Biochemist: The target is a DUF4325 domain-containing protein from Pseudomonadota.

Target sequence: MKTKVFSPEGTDLASRRTAAQLRNQVTTVLQSGEKVAFDLSNVVSISESYADELFGVLALEHGITEFVESISIRSASPVVLRRIAESIKERLDHEKLQETIQTLVTAKHVQQSQALRNALK

Starting nanobody, numbered sequentially: EVQLVESGGGLVQPGGSLRLSCAASGRTDGILGNGWFRQAPGQEREFVALITRSGRYTDYSDSAKGRFTISRDNAKNTVYLQMNSLKPEDTGVYFCAAVDSDSEGYLYWGQGTQVTVSS

Predicted structure:
Amino acid sequence: MKTKVFSPEGTDLASRRTAAQLRNQVTTVLQSGEKVAFDLSNVVSISESYADELFGVLALEHGITEFVESISIRSASPVVLRRIAESIKERLDHEKLQETIQTLVTAKHVQQSQALRNALK
Amino acid sequence: EVQLVESGGGLVQPGGSLRLSCAASGRTDGILGNGWFRQAPGQEREFVALITRSGRYTDYSDSAKGRFTISRDNAKNTVYLQMNSLKPEDTGVYFCAAVDSDSEGYLYWGQGTQVTVSS
């Protein structure tokens, strides 16, 4: 299995638009069955919006298991790596919160319908 | 163990505003996020809004969008619901919920605060 290396342009990654364009390229490579590596050796800083749009969305779309198996991050400073990890956690926490609330709402409707059917006999 | 106490409910005319507060105490370190729900007499409890622990993400029901705003102040362990442009159909008991980060998705509930919108 081959690994495609991406080196984001610039030392200060801040544009959500640029992050989304890179994410689209990464998605194409992943869909072909290849692995992806990000070379962040030149990166001094990453904004919350850039980290979210690139790494947060990728982690959400693939799930954390596939993400860590198919994507690696190389040469990131501790500060940049922490920002990336936080963005991933925020997206996954949001999804879990939504799912928990939706499951409660869905289970309540199913229980109500079943109780009504039982009572009408 | 998390305890939630709602406040800020009351009687208000249509078009008015209220701000609800939900103060949390106890072991809050395992909370994934919070929600507001409401229940009118004879109705099922319905979702109004949610907010993640950090406050970074929020979601609203269709009836709340554009009129209600959920927010939080983590220094005070408090979640807020700002309700503007209130309508009689917003009348009900408003409950704060806290969602455990456990994979089972357990919820803690407050006792509720009454909101009445009456012309």

Structural biologist: All structures and binding outcomes here are computed, not measured.

Biochemist: Does Leu50Phe/Thr52Trp/Arg56Leu/Gly105Glu help or hurt predicted binding?

Structural biologist: It hurts badly. In the parent, the binder's Leu50 rests against target Leu97, Gln98 and Ile101, Thr52 touches target His94, and Arg56 hydrogen-bonds to the target's Glu48 backbone. The variant cannot be placed reliably. The new aromatic rings may crowd the target helix, but no single mutation can be blamed.

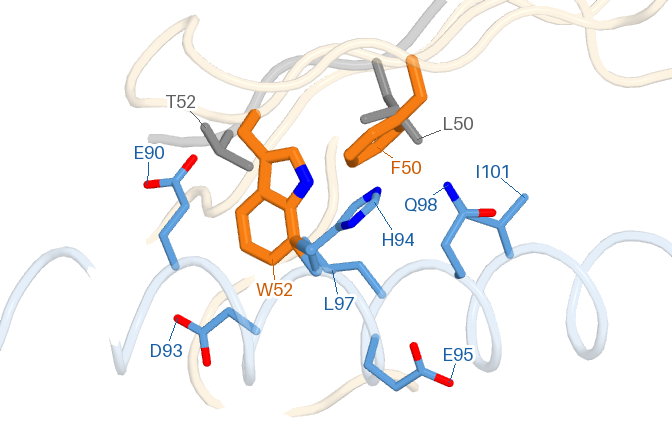
Thr52Trp and Leu50Phe near target His94, Leu97 and Ile101, with old side chains gray, new ones orange and target residues blue. These views use one predicted model apiece and draw its polar contacts as dashes; the discussion ignores those that don't recur across predictions.

Biochemist: Is Leu32Asp/Gly33Val/Ser101Asp/Ser103Gln expected to bind less well than the parent?

Structural biologist: Yes, far less well, with no dependable pose. In CDR1, Leu32 lies against target Asp93, Lys96 and Leu97, while the backbone of Ser101 in CDR3 hydrogen-bonds to that lysine. The new aspartates sacrifice a hydrophobic contact and may be repelled by Asp93.

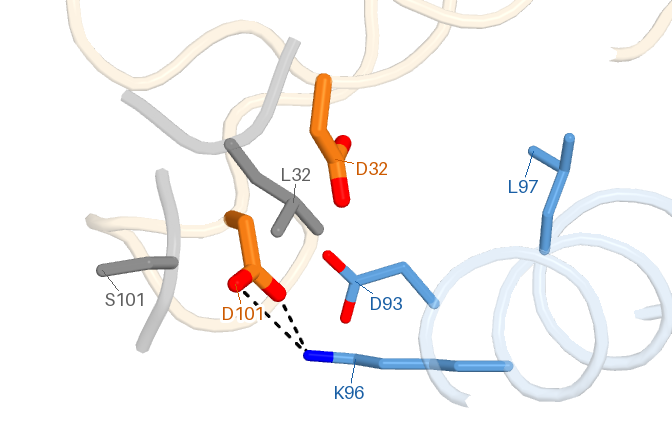
Leu32Asp and Ser101Asp beside target Asp93, Lys96 and Leu97.

Biochemist: What does Gly33Asp/Thr52Ser/Ser54Asn do to predicted affinity?

Structural biologist: It reduces it sharply, leaving the pose uncertain. The binder's Gly33 grazes target Leu97, an awkward neighbor for a charge. Position 52 gives up a methyl beside target His94, and asparagine may not reproduce Ser54's hydrogen bond to target Glu90. Any of these could matter.

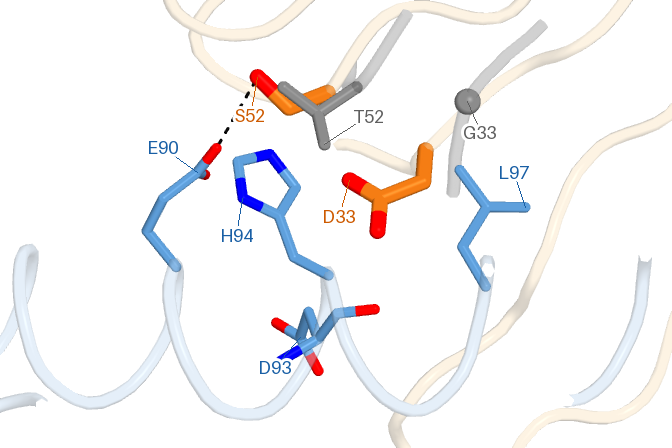
Thr52Ser and Gly33Asp with target Glu90, His94 and Leu97.

Biochemist: Is Ile51Val/Val99Tyr/Ser101Tyr/Ser103Tyr a predicted upgrade?

Structural biologist: No, a steep downgrade, without a convincing placement. The binder's Val99 sits against target Leu97 and Thr100, where tyrosine may be too bulky, though the other mutations cloud that reading.

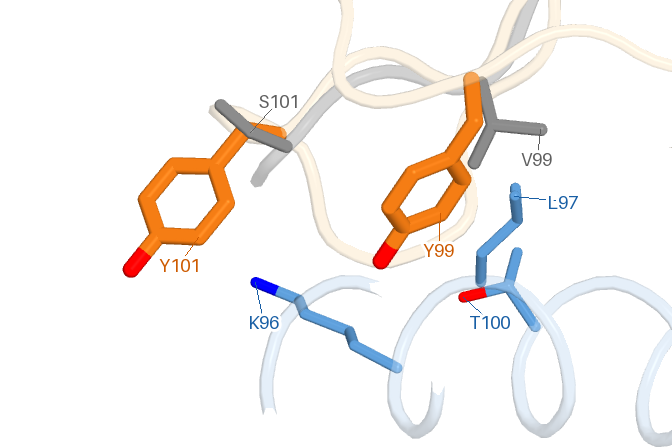
Val99Tyr and Ser101Tyr, laid onto the parent's pose, near target Lys96, Leu97 and Thr100.

Biochemist: Leu32Thr/Leu50Val/Asp59Arg/Val99Leu: gain, loss or wash?

Structural biologist: A large predicted loss, with no settled pose. Both of the binder's leucines that meet target Leu97 become shorter. Its Asp59, in CDR2, hydrogen-bonds to target His94 and Gln98, and a long, positive arginine is unlikely to substitute.

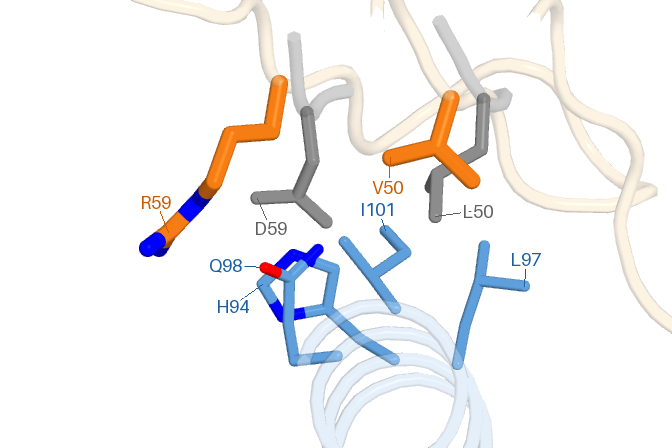
Leu50Val and Asp59Arg facing target His94, Leu97, Gln98 and Ile101.

Biochemist: What consequence does Asp59Ile/Asp102Gln/Leu107Trp have?

Structural biologist: Predicted binding becomes much weaker, and the pose is unresolved. Isoleucine cannot make the side-chain hydrogen bonds of the binder's Asp59, and tryptophan may overfill the spot where Leu107 meets target Leu104. The binder's Asp102 has no consistent contact to lose.

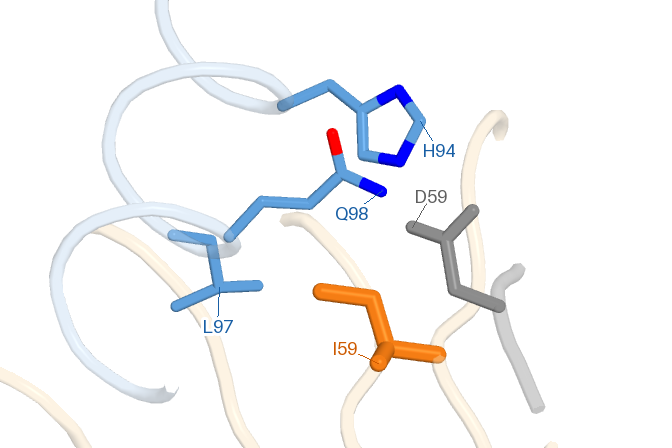
Asp59Ile near target His94, Leu97 and Gln98.

Biochemist: Does Val99Trp/Ser101Gln/Asp102Tyr/Ser103Tyr help or hurt?

Structural biologist: It hurts predicted binding severely, and no trustworthy complex emerges. Again a large ring replaces the binder's compact Val99 against target Leu97 and Thr100. Crowding is plausible, as is a reshaped CDR3.

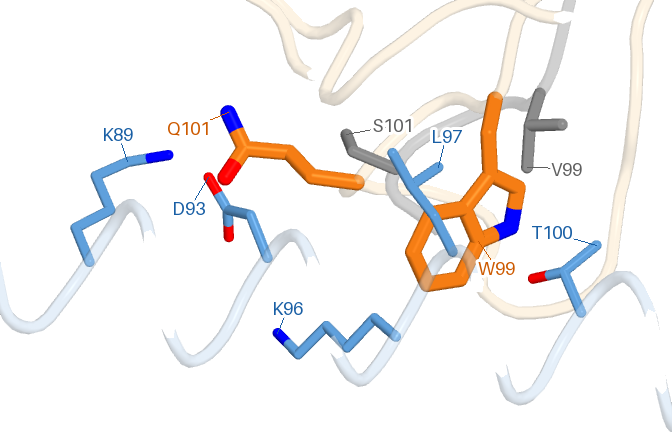
Val99Trp and Ser101Gln with target Lys96, Leu97 and Thr100.

Biochemist: Does Thr52Met alone bind less well in the model?

Structural biologist: Yes, far less well. This mutation in CDR2 is enough to leave the binder without a reliable pose. Threonine is short, branched and carries a hydroxyl, so I infer that the space beside target His94 is particular about shape and polarity.

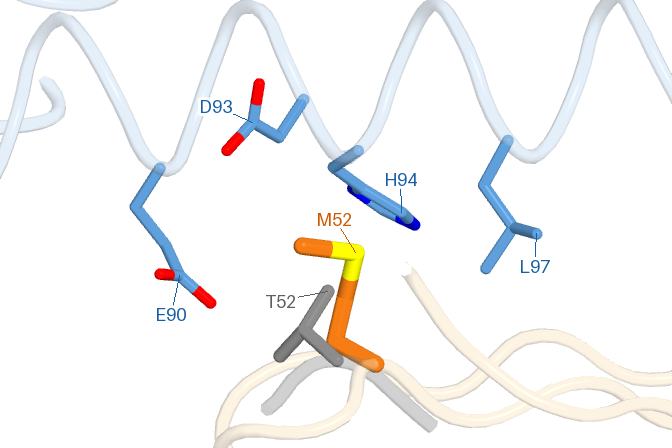
Thr52Met among target Glu90, Asp93, His94 and Leu97.

Biochemist: What does Tyr57Ser do to predicted affinity?

Structural biologist: It raises it. The binder's Tyr57 hydrogen-bonds to target Asp52 and Arg91 and leans on Glu90, Arg91 and His94. Serine gives up Asp52 and Arg91, keeps His94, and hydrogen-bonds to Glu90 through both backbone and side chain. The binder's Thr52 also gains contact and a hydrogen bond with Glu90. Removing the ring apparently lets CDR2 gather around that carboxylate. This becomes the parent.

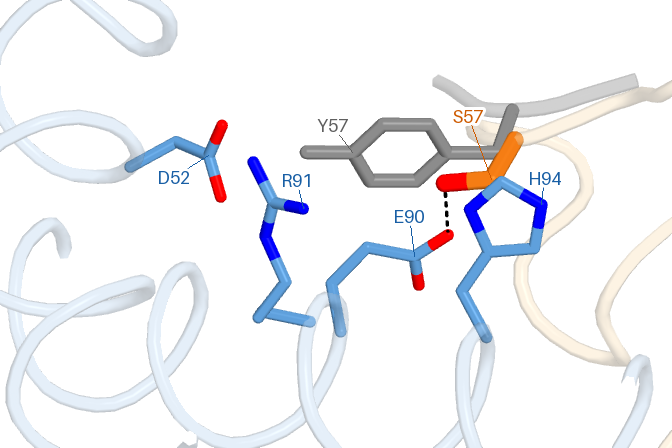
Tyr57Ser with target Asp52, Glu90, Arg91 and His94.

Biochemist: Is Leu32Lys/Ser57Gly/Gly105Phe/Tyr106Arg an upgrade?

Structural biologist: No, a major predicted downgrade, with the placement in doubt. Glycine removes the binder hydroxyl just gained at target Glu90, and lysine at 32 would bring positive charge near target Lys96. The binder's Gly105 and Tyr106 only brush the target, so their part is unclear.

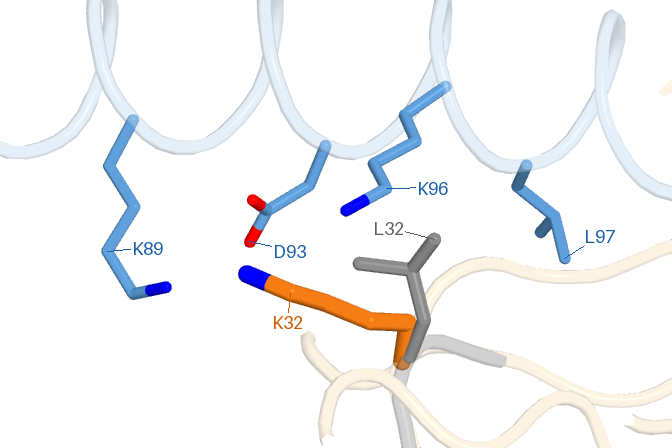
Leu32Lys, superimposed on the parent's pose, near target Asp93, Lys96 and Leu97.

Biochemist: Thr52His/Val99Gln/Tyr106Trp: gain, loss or wash?

Structural biologist: A heavy predicted loss. The binder's His52 hydrogen-bonds to target Asp93, Gln99 hydrogen-bonds to target Thr100, and Trp106 reaches target Leu97. But position 52 loses its bond to Glu90 and its contact with His94, position 99 leaves target Ile101, and the binder's Asp59 no longer bonds to His94. The new contacts seem poor compensation.

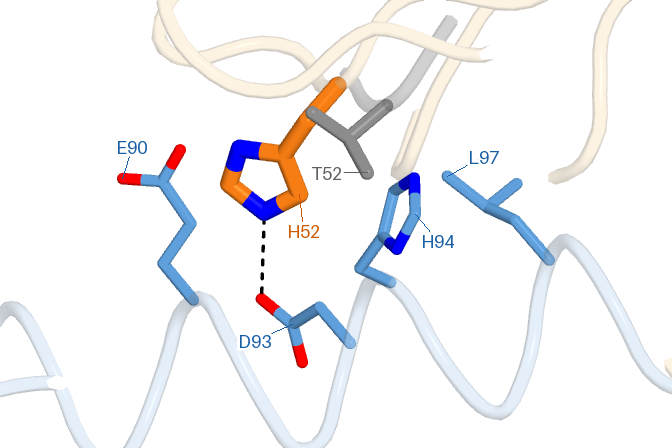
Thr52His beside target Glu90, Asp93, His94 and Leu97.

Biochemist: What consequence does Asn34Asp/Ser101Arg/Gly105Tyr/Leu107Val have?

Structural biologist: Predicted binding becomes stronger. The binder's Arg101 trades a backbone hydrogen bond to target Lys96 for a salt bridge with target Asp93, despite nearby positive Lys89. Tyr105 now lies against Lys96, which the binder's Leu32 releases. Val107 keeps the contact with target Leu104, and position 34 still just grazes target Leu97. The salt bridge and ring are plausible contributors, though neither is isolated. All four mutations carry forward.

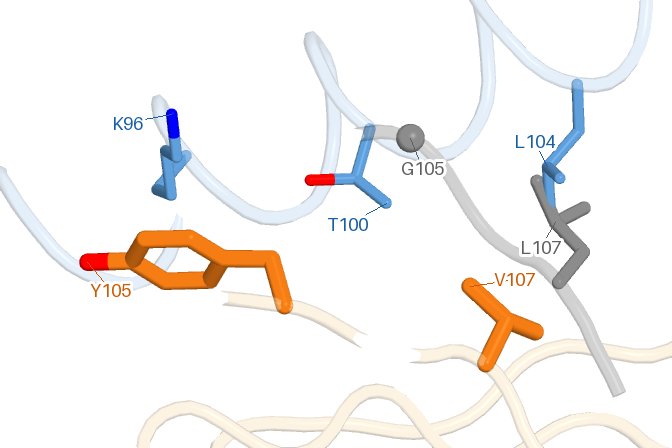
Leu107Val and Gly105Tyr with target Lys96, Thr100 and Leu104.

Biochemist: Does Thr58Asn help or hurt?

Structural biologist: Neither; predicted binding is about the same. Both residues at this CDR2 position make only glancing contact with target His94, so little seems at stake. The parent keeps threonine.

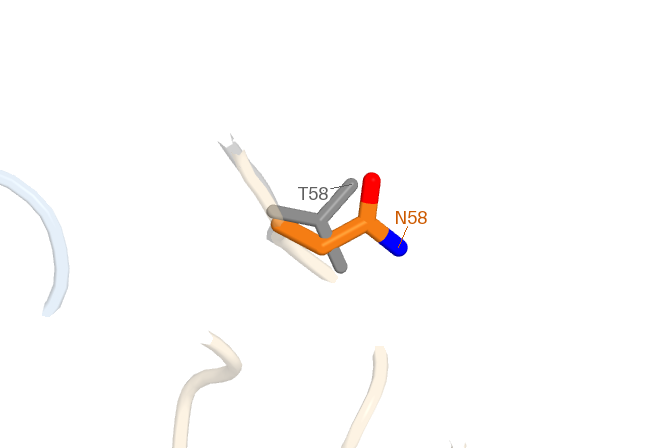
Thr58Asn, with no target residue close enough to draw.

Biochemist: Is Leu32Tyr/Arg56Gln/Ser57Lys/Asp59Glu expected to bind less well?

Structural biologist: Yes, much less well, and it has no credible pose. In this parent, Arg56 forms a salt bridge with target Glu48, which neutral glutamine cannot do. Lysine replaces the binder's hydroxyl at target Glu90, and the longer glutamate may overshoot target His94 and Gln98.

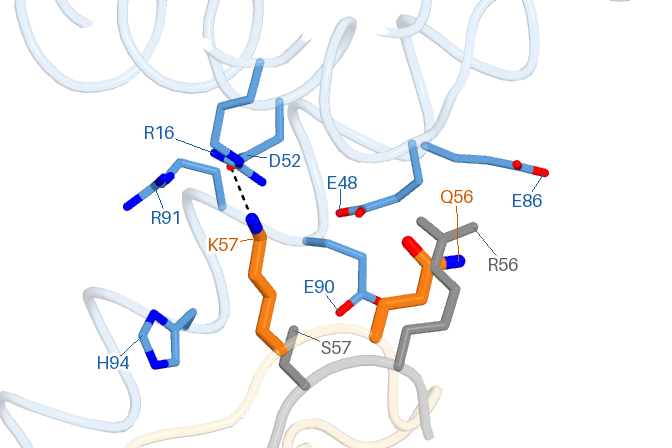
Ser57Lys and Arg56Gln near target Glu48, Glu90, Arg91 and His94.

Biochemist: What does Leu50Pro/Arg56Lys/Ser57His/Val107Ala do to predicted affinity?

Structural biologist: It reduces it greatly, and the binder shifts. Its Pro50 loses target Gln98, Lys56 touches target Glu90 without bridging to Glu48, and His57 meets Glu90 without serine's hydrogen bonds. Ala107 still reaches target Leu104, but Asp59 loses its bond to target His94 and Tyr105 leaves target Lys96. Keeping a positive charge at 56 does not preserve the salt bridge here.

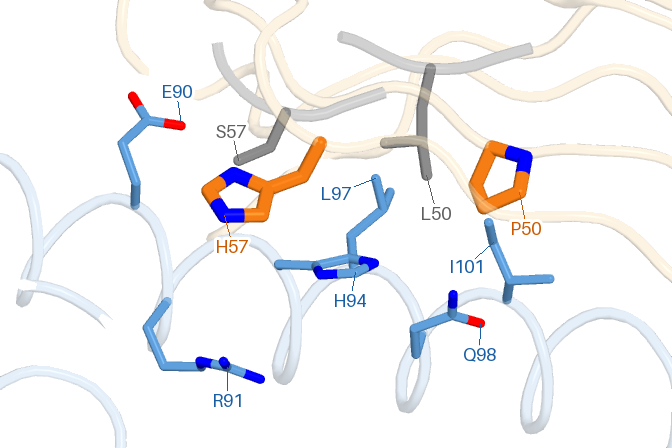
Leu50Pro and Ser57His with target Glu90, His94, Leu97 and Ile101.

Biochemist: Is the reversion Ser57Tyr an upgrade on this parent?

Structural biologist: No, a predicted downgrade. Tyrosine recovers its hydrogen bonds to target Asp52 and Arg91, and the binder's Arg56 bonds to the target's Glu48 backbone again. Yet binder positions 52 and 57 both lose their hydrogen bonds to target Glu90. That supports the inference that gripping Glu90 is worth more than tyrosine's wider reach.

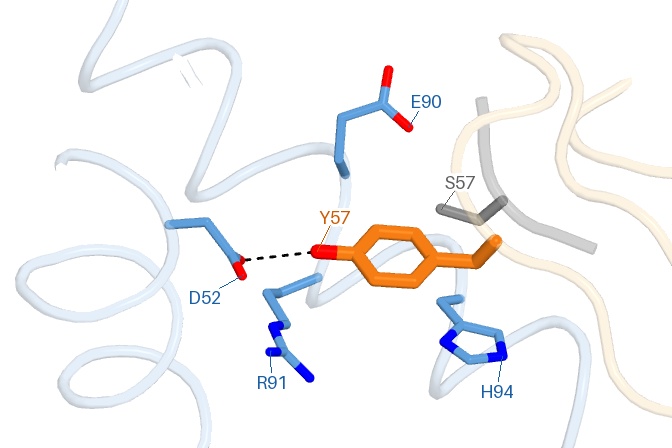
Ser57Tyr with target Asp52, Glu90, Arg91 and His94.

Biochemist: Leu32Met/Asp34Arg/Leu50Met: gain, loss or wash?

Structural biologist: A predicted loss. The binder's Met32 adds target Asp93 and Lys96 to its Leu97 contact, Met50 keeps leucine's partners, and Arg34 loses a faint touch on Leu97. The contacts do not explain the decline; methionine's flexibility or the charge reversal might.

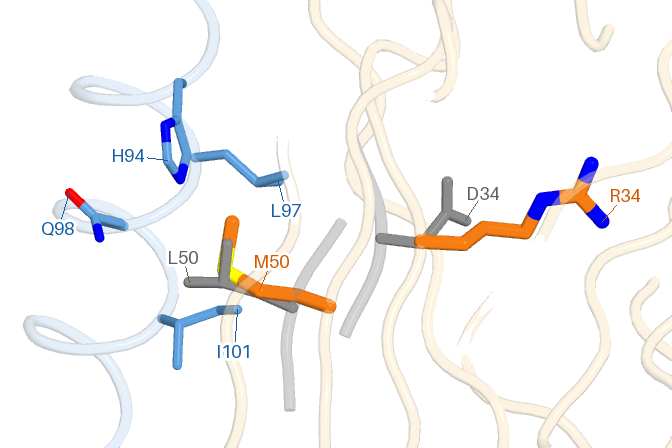
Leu50Met and Asp34Arg near target His94, Leu97, Gln98 and Ile101.

Biochemist: What consequence does Arg53Trp/Asp100Leu/Tyr106Thr have?

Structural biologist: Predicted binding becomes stronger, so these are kept. None of these CDR2 and CDR3 positions contacts the target consistently, before or after, although the binder's Leu32 regains target Lys96. An indirect effect on loop shape is possible, but the contacts leave the gain largely unexplained.

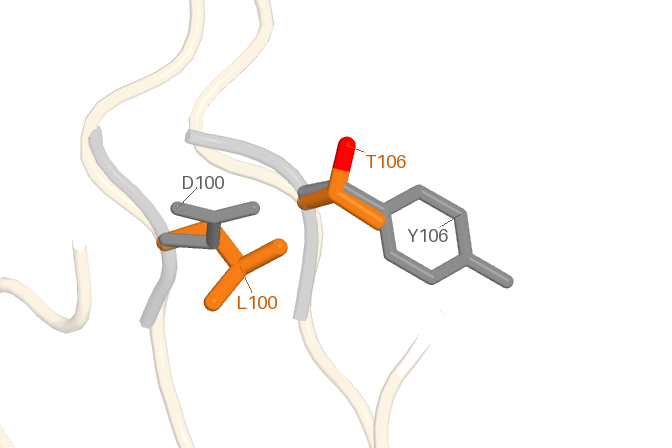
Tyr106Thr and Asp100Leu, with no target residue near enough to show.

Biochemist: Which design is best overall?

Structural biologist: That one, carrying Asn34Asp/Arg53Trp/Tyr57Ser/Asp100Leu/Ser101Arg/Gly105Tyr/Tyr106Thr/Leu107Val. It is predicted to bind far better than the start, with a confidently modelled interface.

Its sequence: EVQLVESGGGLVQPGGSLRLSCAASGRTDGILGDGWFRQAPGQEREFVALITWSGRSTDYSDSAKGRFTISRDNAKNTVYLQMNSLKPEDTGVYFCAAVLRDSEYTVYWGQGTQVTVSS

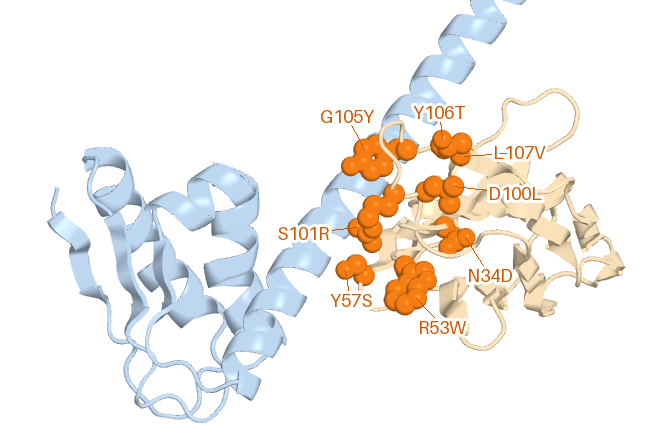
The whole final complex, with the target pale blue, the binder pale orange and side chains that differ from the start as orange spheres.

Biochemist: So what does this target want from a binder?

Structural biologist: The predictions favor hydrophobic cover for its helical stretch of Leu97, Thr100, Ile101 and Leu104. The binder supplies aliphatic side chains at 32, 50, 99 and 107, backed by framework Phe37, Phe47 and Trp109.

Beside that patch, they favor small hydroxyl residues, the binder's Thr52, Ser54 and Ser57, around target Glu90. The best design also pairs its Asp59 with target His94 and Gln98, Arg56 with target Glu48, Arg101 with target Asp93, and Tyr105 with target Lys96.

The clearest things to avoid are methionine at binder position 52 and tyrosine at 57, each disfavored on its own. Charges at 32, large rings at 99 and replacements for Leu50, Arg56 or Asp59 also fare poorly in the predictions, though only alongside other mutations. Extra contacts seem a bad bargain when they cost the hydrogen bonds to target Glu90.